Minibinder design against a SiaC family protein

The target is a SiaC family regulatory phosphoprotein domain-containing protein from Bacteroidota.

Target sequence: MMPVLYIEATKDTPRVIFDAEKNQFEITEKSLPEDAVGFFQPIFDWLNQYIDQPNPENTFIFYLDYFSTSTAKQLSKVFFLLEKLSEKAQVKIIWKYQAADLDMYNAGLRYQKMLDVDFEIEKV

Starting binder sequence: MTPEEVREMIEYFERAAAKLPELSKTESPEEVYGLVWLIAASFLPEEELDALSADTSNEEILRRVRESLEALQ

Folding the sequences together gives this model.
């Protein structure tokens, strides 16, 4: 039984909802945490538990207005866990970007090229 | 970090780095450079990342990442 992971957004940290029962997995808004390692630790803990008995199909949505360099490392770790999850279940990553935000588009392309998971880039 | 976590990080790094030769055939040098810097950001401690310069070659960046990860074992 997976608990819901919900972290309410602040000015500098993203909204997180991982709800296996609703099949809803989203990280949104902005990520500028002072302690990125500490902020992301609950997300890593949740995913490491989830991989033991995942849903058969999982779509993870990432829609960030902005993220720091320290977040980039933590996102890489999240994506590697999602690759690991994809060995046991169907996983799709959707990276959303606003049409005018070429920097966010290019960040998505770099992650897409680095990873071995179904990674879709979607214009909003 | 546990020894298992270090081994997993090395595996992820090597899989990412292994894509670079093929990508270099189809992507611009600027795009390849950006990806190499994402790999560096993903795996290097912040101090080691900050020590890199714009003049550091892609090959040298990757060598430093590999050395940093191997030193954790």
């Amino acid at each position: 039984m997976m608990p819901v992971l919900y972290i309410e957004a602040t000015k500098d940290t993203p909204r997180v909802i991982f709800d296996a029962e609703k099949n809803q997995f989203e990280i949104t808004e902005k990520s500028l945490p002072e302690d990125a390692v500490g902020f992301f630790q609950p997300i890593f803990d949740w995913l490491n538990q989830y991989i033991d008995q995942p849903n058969p199909e999982n779509t993870f949505i990432f829609y960030l207005d902005y993220f720091s360099t320290s977040t980039a490392k933590q996102l890489s770790k999240v994506f590697f866990l999602l690759e690991k999850l994809s060995e046991k279940a169907q996983v799709k990553i959707i990276w959303k970007y606003q049409a005018a935000d070429l920097d966010m588009y290019n960040a998505g392309l770099r992650y897409q090229k680095m990873l071995d998971v179904d990674f879709e880039i979607e214009k909003v | 970090m546990t020894p298992e976590e270090v081994r997993e990080m090395i595996e992820y790094f090597e899989r990412a780095a292994a894509k670079l030769p093929e990508l270099s055939k189809t992507e611009s040098p600027e795009e390849v450079y950006g990806l190499v810097w994402l790999i560096a950001a993903s795996f290097l401690p912040e101090e080691e990342l900050d020590a890199l310069s714009a003049d550091t070659s892609n090959e040298e960046i990757l060598r430093r990442v590999r050395e940093s990860l191997e030193a954790l074992q």

All structures and effects on binding here are a model's predictions, presumably reasonable but not measured.

1. Pro21Ala replaces a residue in binder helix 1 that has no steady target contact. Predicted affinity is much lower, and the starting design remains the parent sequence. Ala21 also stays clear of the target. Elsewhere, binder Tyr12 and Arg15 reach target Glu87, while binder Lys19 loses its hydrogen bond to the backbone of target Met114. The effect is presumably indirect, perhaps through altered helix shape.

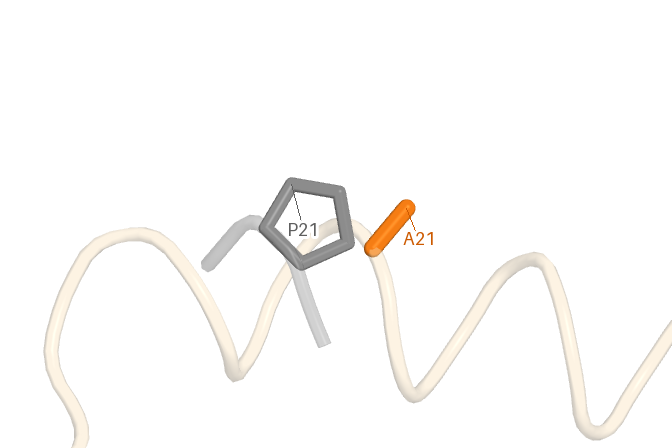
Pro21Ala, with the old side chain gray and the new one orange; target residues, blue in other close-ups, are too distant to appear. Throughout, dashed lines are the polar contacts of just the one model drawn; the text counts only contacts that most of the models share.

2. Ser42Trp replaces a helix 2 serine that hydrogen-bonds to target Ser76. The variant is predicted to destabilize the complex greatly and is dropped. Trp42 lies against target Ser76, Phe80, Met114 and Leu115, but the serine's bond is gone, as is that from binder Lys19 to target Met114. The indole may lack room among its present neighbors.

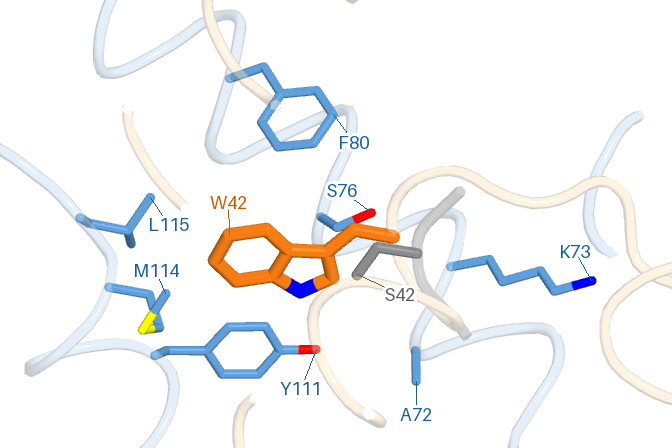
Ser42Trp among target residues including Ser76, Phe80, Met114 and Leu115.

3. Leu38Trp enlarges a helix 2 residue nestled against target Arg110, Tyr111 and Met114. A large predicted loss follows, so leucine stays. Trp38 meets the same partners, and binder Lys19 again loses its bond to target Met114. The extra bulk probably shifts the binder.

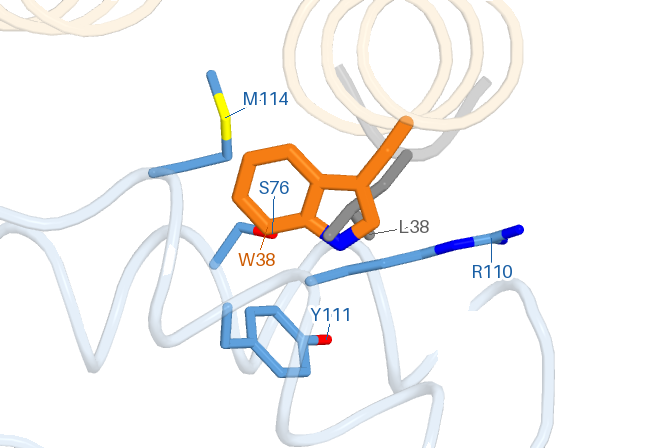
Leu38Trp beside target Ser76, Arg110, Tyr111 and Met114.

4. Ala16Ile replaces a helix 1 alanine that only grazes target Met114. Predicted affinity is higher, and Ile16 enters the parent sequence. It contacts target Phe80 and Met114, while binder Arg15 gains a salt bridge to target Asp116. The branched side chain likely fills spare space over this hydrophobic patch.

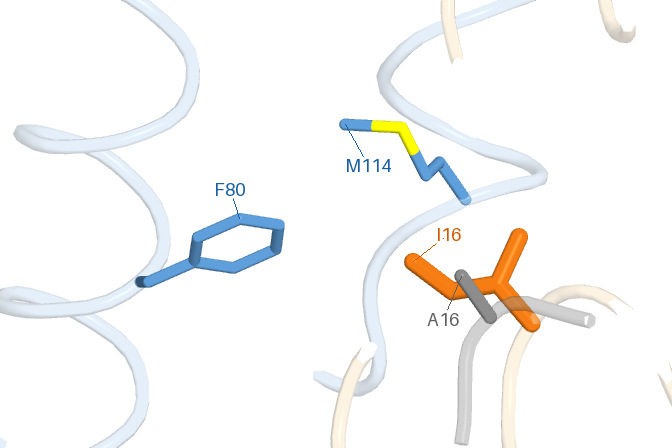
Ala16Ile with target Phe80 and Met114.

5. Leu44Phe alters a loop residue whose backbone hydrogen-bonds to target Lys73. The result is a predicted loss, and Leu44 is retained. Phe44 keeps that bond and adds nothing, so the contacts leave the loss unexplained.

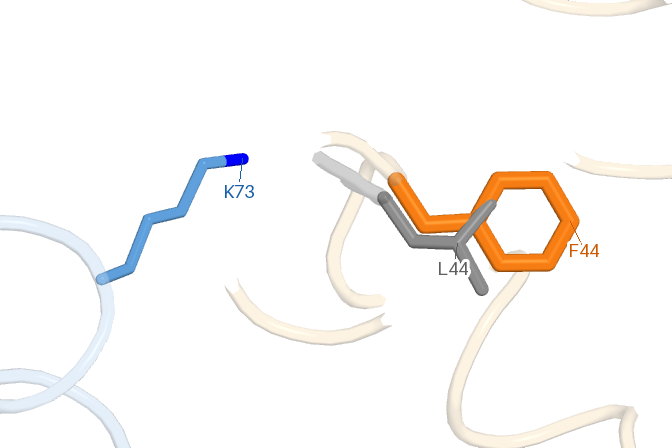
Leu44Phe near target Lys73.

6. Leu38Tyr puts a phenol where leucine meets target Arg110, Tyr111 and Met114. Predicted affinity is far lower, and the variant is discarded. Tyr38 keeps these neighbors, but binder Ile16 leaves target Phe80, and binder Tyr12 loses its hydrogen bond to that residue's backbone. An oversized side chain on helix 2 seems to disturb helix 1 too.

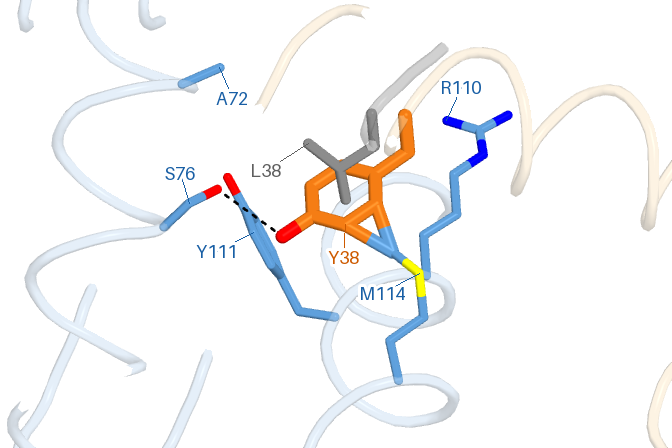
Leu38Tyr with target residues including Arg110, Tyr111 and Met114.

7. Ser42Gln lengthens the polar side chain that bonds to target Ser76. This is predicted to destabilize the complex strongly, and the parent sequence stands. Gln42 touches that serine without a hydrogen bond, and binder Tyr12 and Ile16 lose interactions with target Phe80. An unsatisfied amide in largely nonpolar surroundings could be the cost.

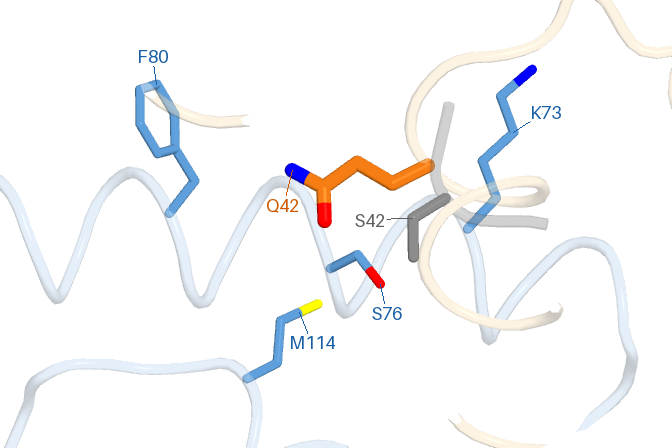
Ser42Gln beside target Lys73, Ser76, Phe80 and Met114.

8. Tyr12Trp replaces a helix 1 residue that rests on target Phe80 and hydrogen-bonds to its backbone. Predicted affinity is about the same, and the replacement is not adopted. Trp12 covers target Ser76, Phe80 and Met114 and bonds to Glu83, but binder Ile16 and Phe43 lose contact with target Phe80. The new packing may simply displace the old.

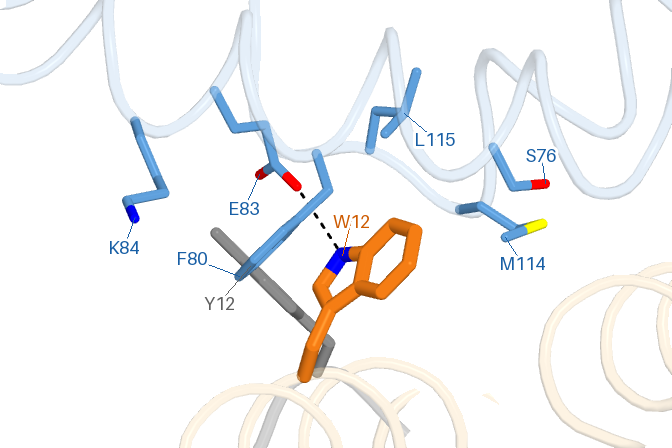
Tyr12Trp among target residues including Ser76, Phe80, Glu83 and Met114.

9. Tyr12Asn swaps the same ring on target Phe80 for a small amide. The variant is predicted to stabilize the complex and becomes the parent sequence. Asn12 still touches target Phe80, without the hydrogen bond, and binder Lys19 gains a bond to the backbone of target Leu115. A smaller residue may let helix 1 settle more comfortably.

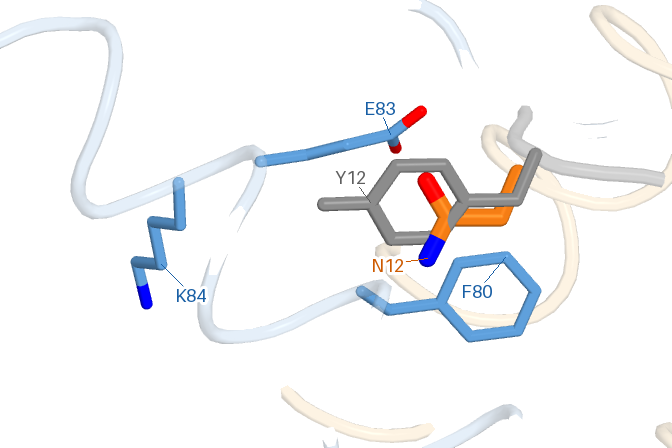
Tyr12Asn with target Phe80, Glu83 and Lys84.

10. Thr56Asp adds a charge at a loop position with no consistent target contact. Predicted affinity is essentially unchanged, so Thr56 stays. Asp56 finds no partner on the target either, which probably explains the indifference.

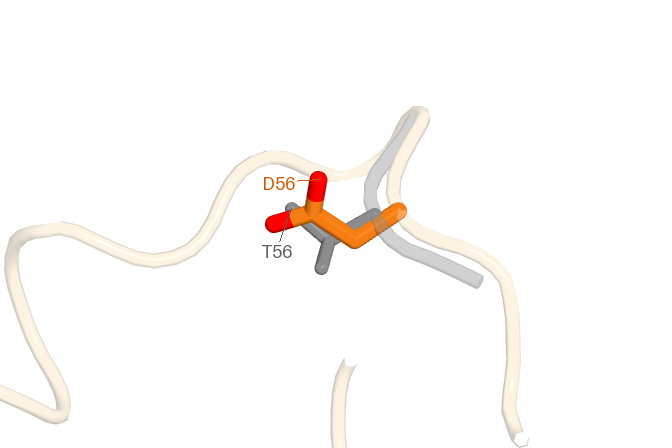
Thr56Asp, with no target residue near enough to draw.

11. Leu35Asp, Leu38Ser and Leu49Tyr come together. Binder Leu35 touches target Arg110, binder Leu38 meets target Arg110, Tyr111 and Met114, and Leu49 in binder helix 3 brushes target Thr69. The predicted loss is large, and none is kept. Asp35 forms a salt bridge with target Lys113, Ser38 hydrogen-bonds to target Arg110, and Tyr49 rests on target Thr69. Lost packing against target Tyr111 and Met114 may outweigh these additions, though no single replacement can be blamed.

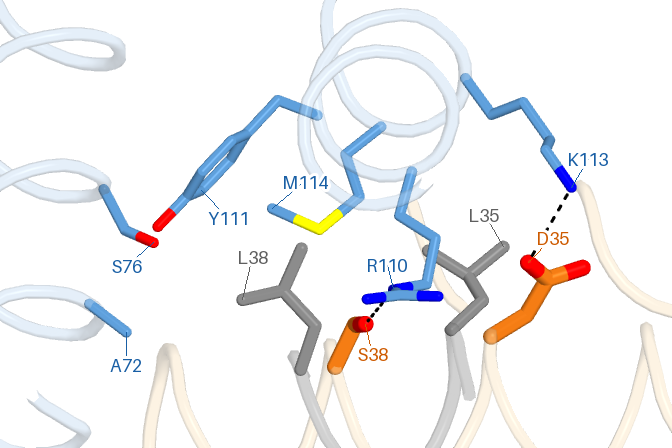
Leu38Ser and Leu35Asp with target residues including Arg110, Tyr111, Lys113 and Met114.

12. Leu38Phe exchanges the leucine against target Arg110, Tyr111 and Met114 for a nonpolar ring. Predicted affinity is much lower, leaving the parent sequence in place. Phe38 keeps these partners and also reaches target Ala107. All three aromatics fare poorly here, suggesting that size or shape is the obstacle.

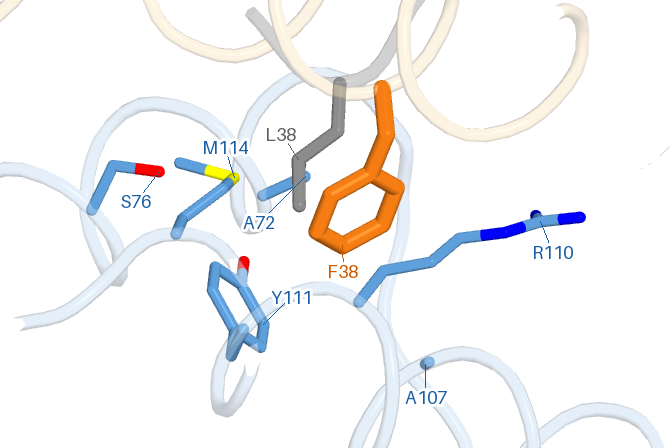
Leu38Phe beside target residues including Ala107, Arg110, Tyr111 and Met114.

13. Leu35Trp enlarges the helix 2 residue lying on target Arg110. The predicted effect is neutral, and Leu35 remains. Trp35 additionally touches target Lys113, but contact with such flexible, charged side chains probably contributes little.

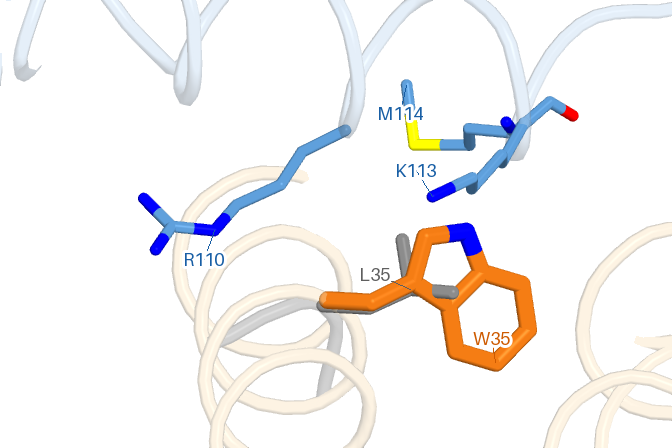
Leu35Trp near target Arg110, Lys113 and Met114.

14. Leu38Thr, Ala41Glu and Ser42Trp all alter helix 2. Beforehand, the leucine contacts target Arg110, Tyr111 and Met114, the alanine skims target Lys73, and the serine bonds to target Ser76. The combination gives a predicted gain, and all three join the parent sequence. Thr38 hydrogen-bonds to target Arg110 while still touching Tyr111 and Met114. Glu41 only grazes target Ala72 and Lys73. Trp42 spreads across target Ser76, Phe79, Phe80, Tyr111, Met114 and Leu115, and its backbone bonds to target Lys73. Binder Lys19 loses its bonds to the target backbone, so these appear dispensable. Given variant 2, shrinking residue 38 plausibly makes room for the indole. That pairing is not isolated, however, since binder Glu41, Ile16 and Asn12 were also absent from that variant.

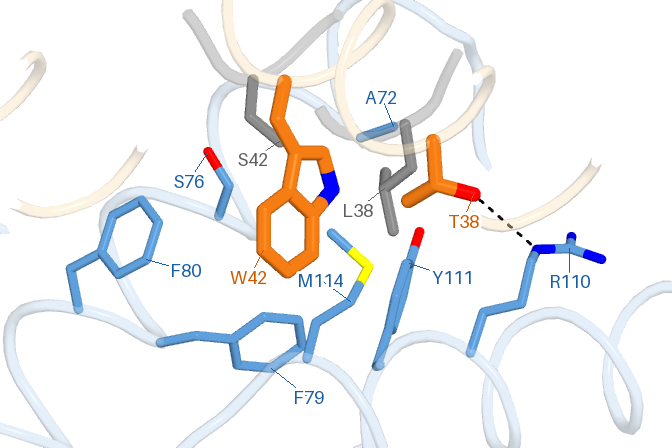
Ser42Trp and Leu38Thr among target residues including Phe79, Phe80, Arg110, Tyr111 and Met114.

15. Leu35Trp, Ile39Asp and Leu44Gln are combined. Binder Leu35 lies on target Arg110 and Met114, binder Ile39 just reaches that methionine, and the binder Leu44 backbone bonds to target Lys73. Predicted affinity is far lower, and the variant is set aside. The binder cannot be placed reliably, so its new contacts are unknown. A charge at position 39 beside the hydrophobic patch is one possible cause, untested alone.

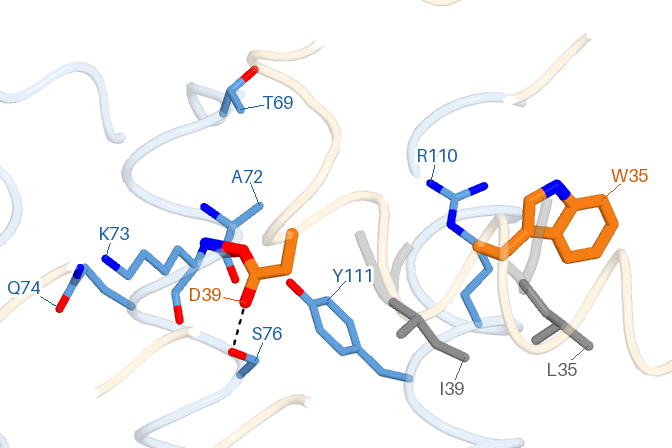
Leu35Trp and Ile39Asp with target residues including Lys73, Ser76, Arg110 and Tyr111.

16. Glu31Val replaces a helix 2 glutamate salt-bridged to target Lys113. Predicted affinity hardly moves, and Glu31 is kept. Val31 leans on that lysine, as binder Leu35 now does, so nonpolar contact may offset the missing charge pair.

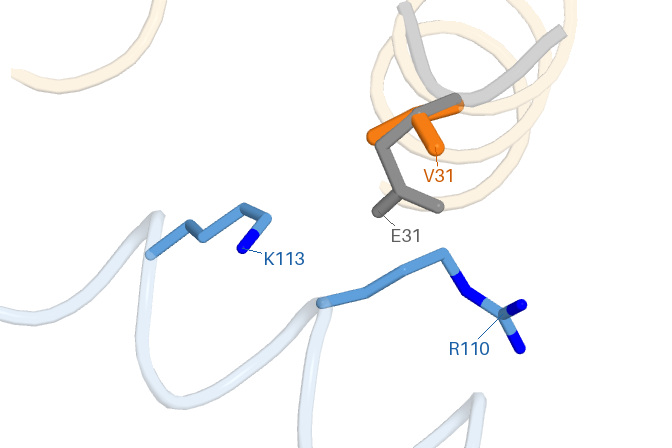
Glu31Val beside target Arg110 and Lys113.

17. Pro45Asp changes a loop proline in marginal contact with target Lys73. Neither gain nor loss is predicted, and the parent sequence holds. Binder Phe43 gains a backbone hydrogen bond to that lysine, but Asp45 scarcely reaches it, likely too little for the charge to help.

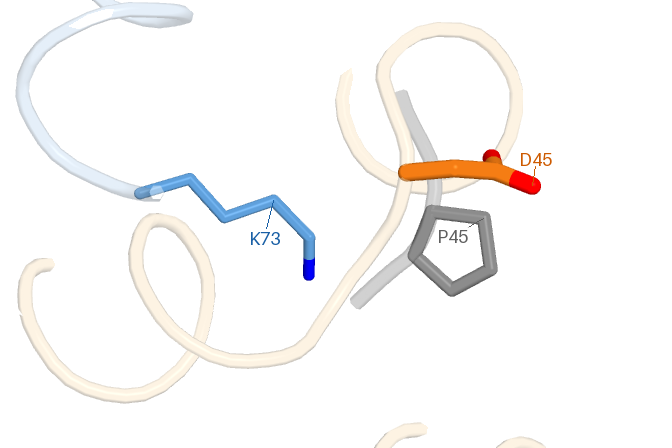
Pro45Asp near target Lys73.

The best design is variant 14, carrying Tyr12Asn, Ala16Ile, Leu38Thr, Ala41Glu and Ser42Trp. Its predicted affinity is much higher than that of the starting binder, and its interface is modelled with confidence.

Final binder sequence: MTPEEVREMIENFERIAAKLPELSKTESPEEVYGLVWTIAEWFLPEEELDALSADTSNEEILRRVRESLEALQ

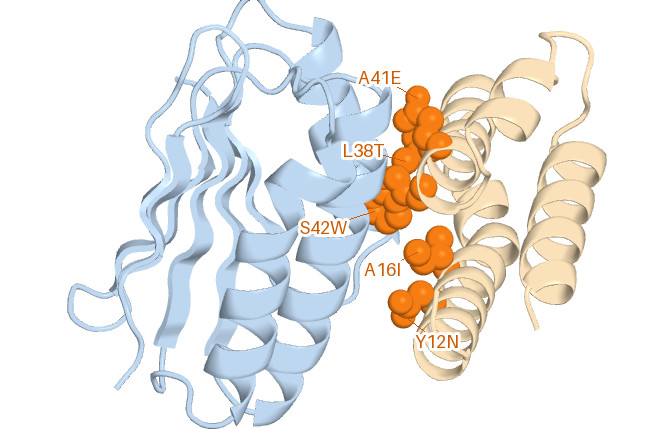
The final complex, with the target pale blue, the binder pale orange and side chains that differ from the start as orange spheres.

The predictions favor a binder that covers the hydrophobic patch around target Phe80, Tyr111 and Met114 without crowding it. On binder helix 1, that means a branched nonpolar residue at 16 and a compact one, asparagine, at 12. On helix 2, tryptophan at 42 is favored alongside threonine at 38 and glutamate at 41. Binder Leu35 and Phe43 extend the packing, and the Leu44 backbone holds target Lys73. Complementary charges line the rim: binder Glu8 pairs with target Lys84, binder Arg15 with target Glu83 and Asp116, binder Lys19 with target Asp116, and binder Glu27 and Glu31 with target Lys113.

The predictions disfavor aromatics at binder position 38, glutamine or tryptophan at 42 as lone replacements beside Leu38, phenylalanine at 44, and alanine in place of Pro21. The single replacements at 31, 35, 45 and 56 make little difference. Added contacts do not reliably raise predicted affinity, so neighboring side chains are best sized together.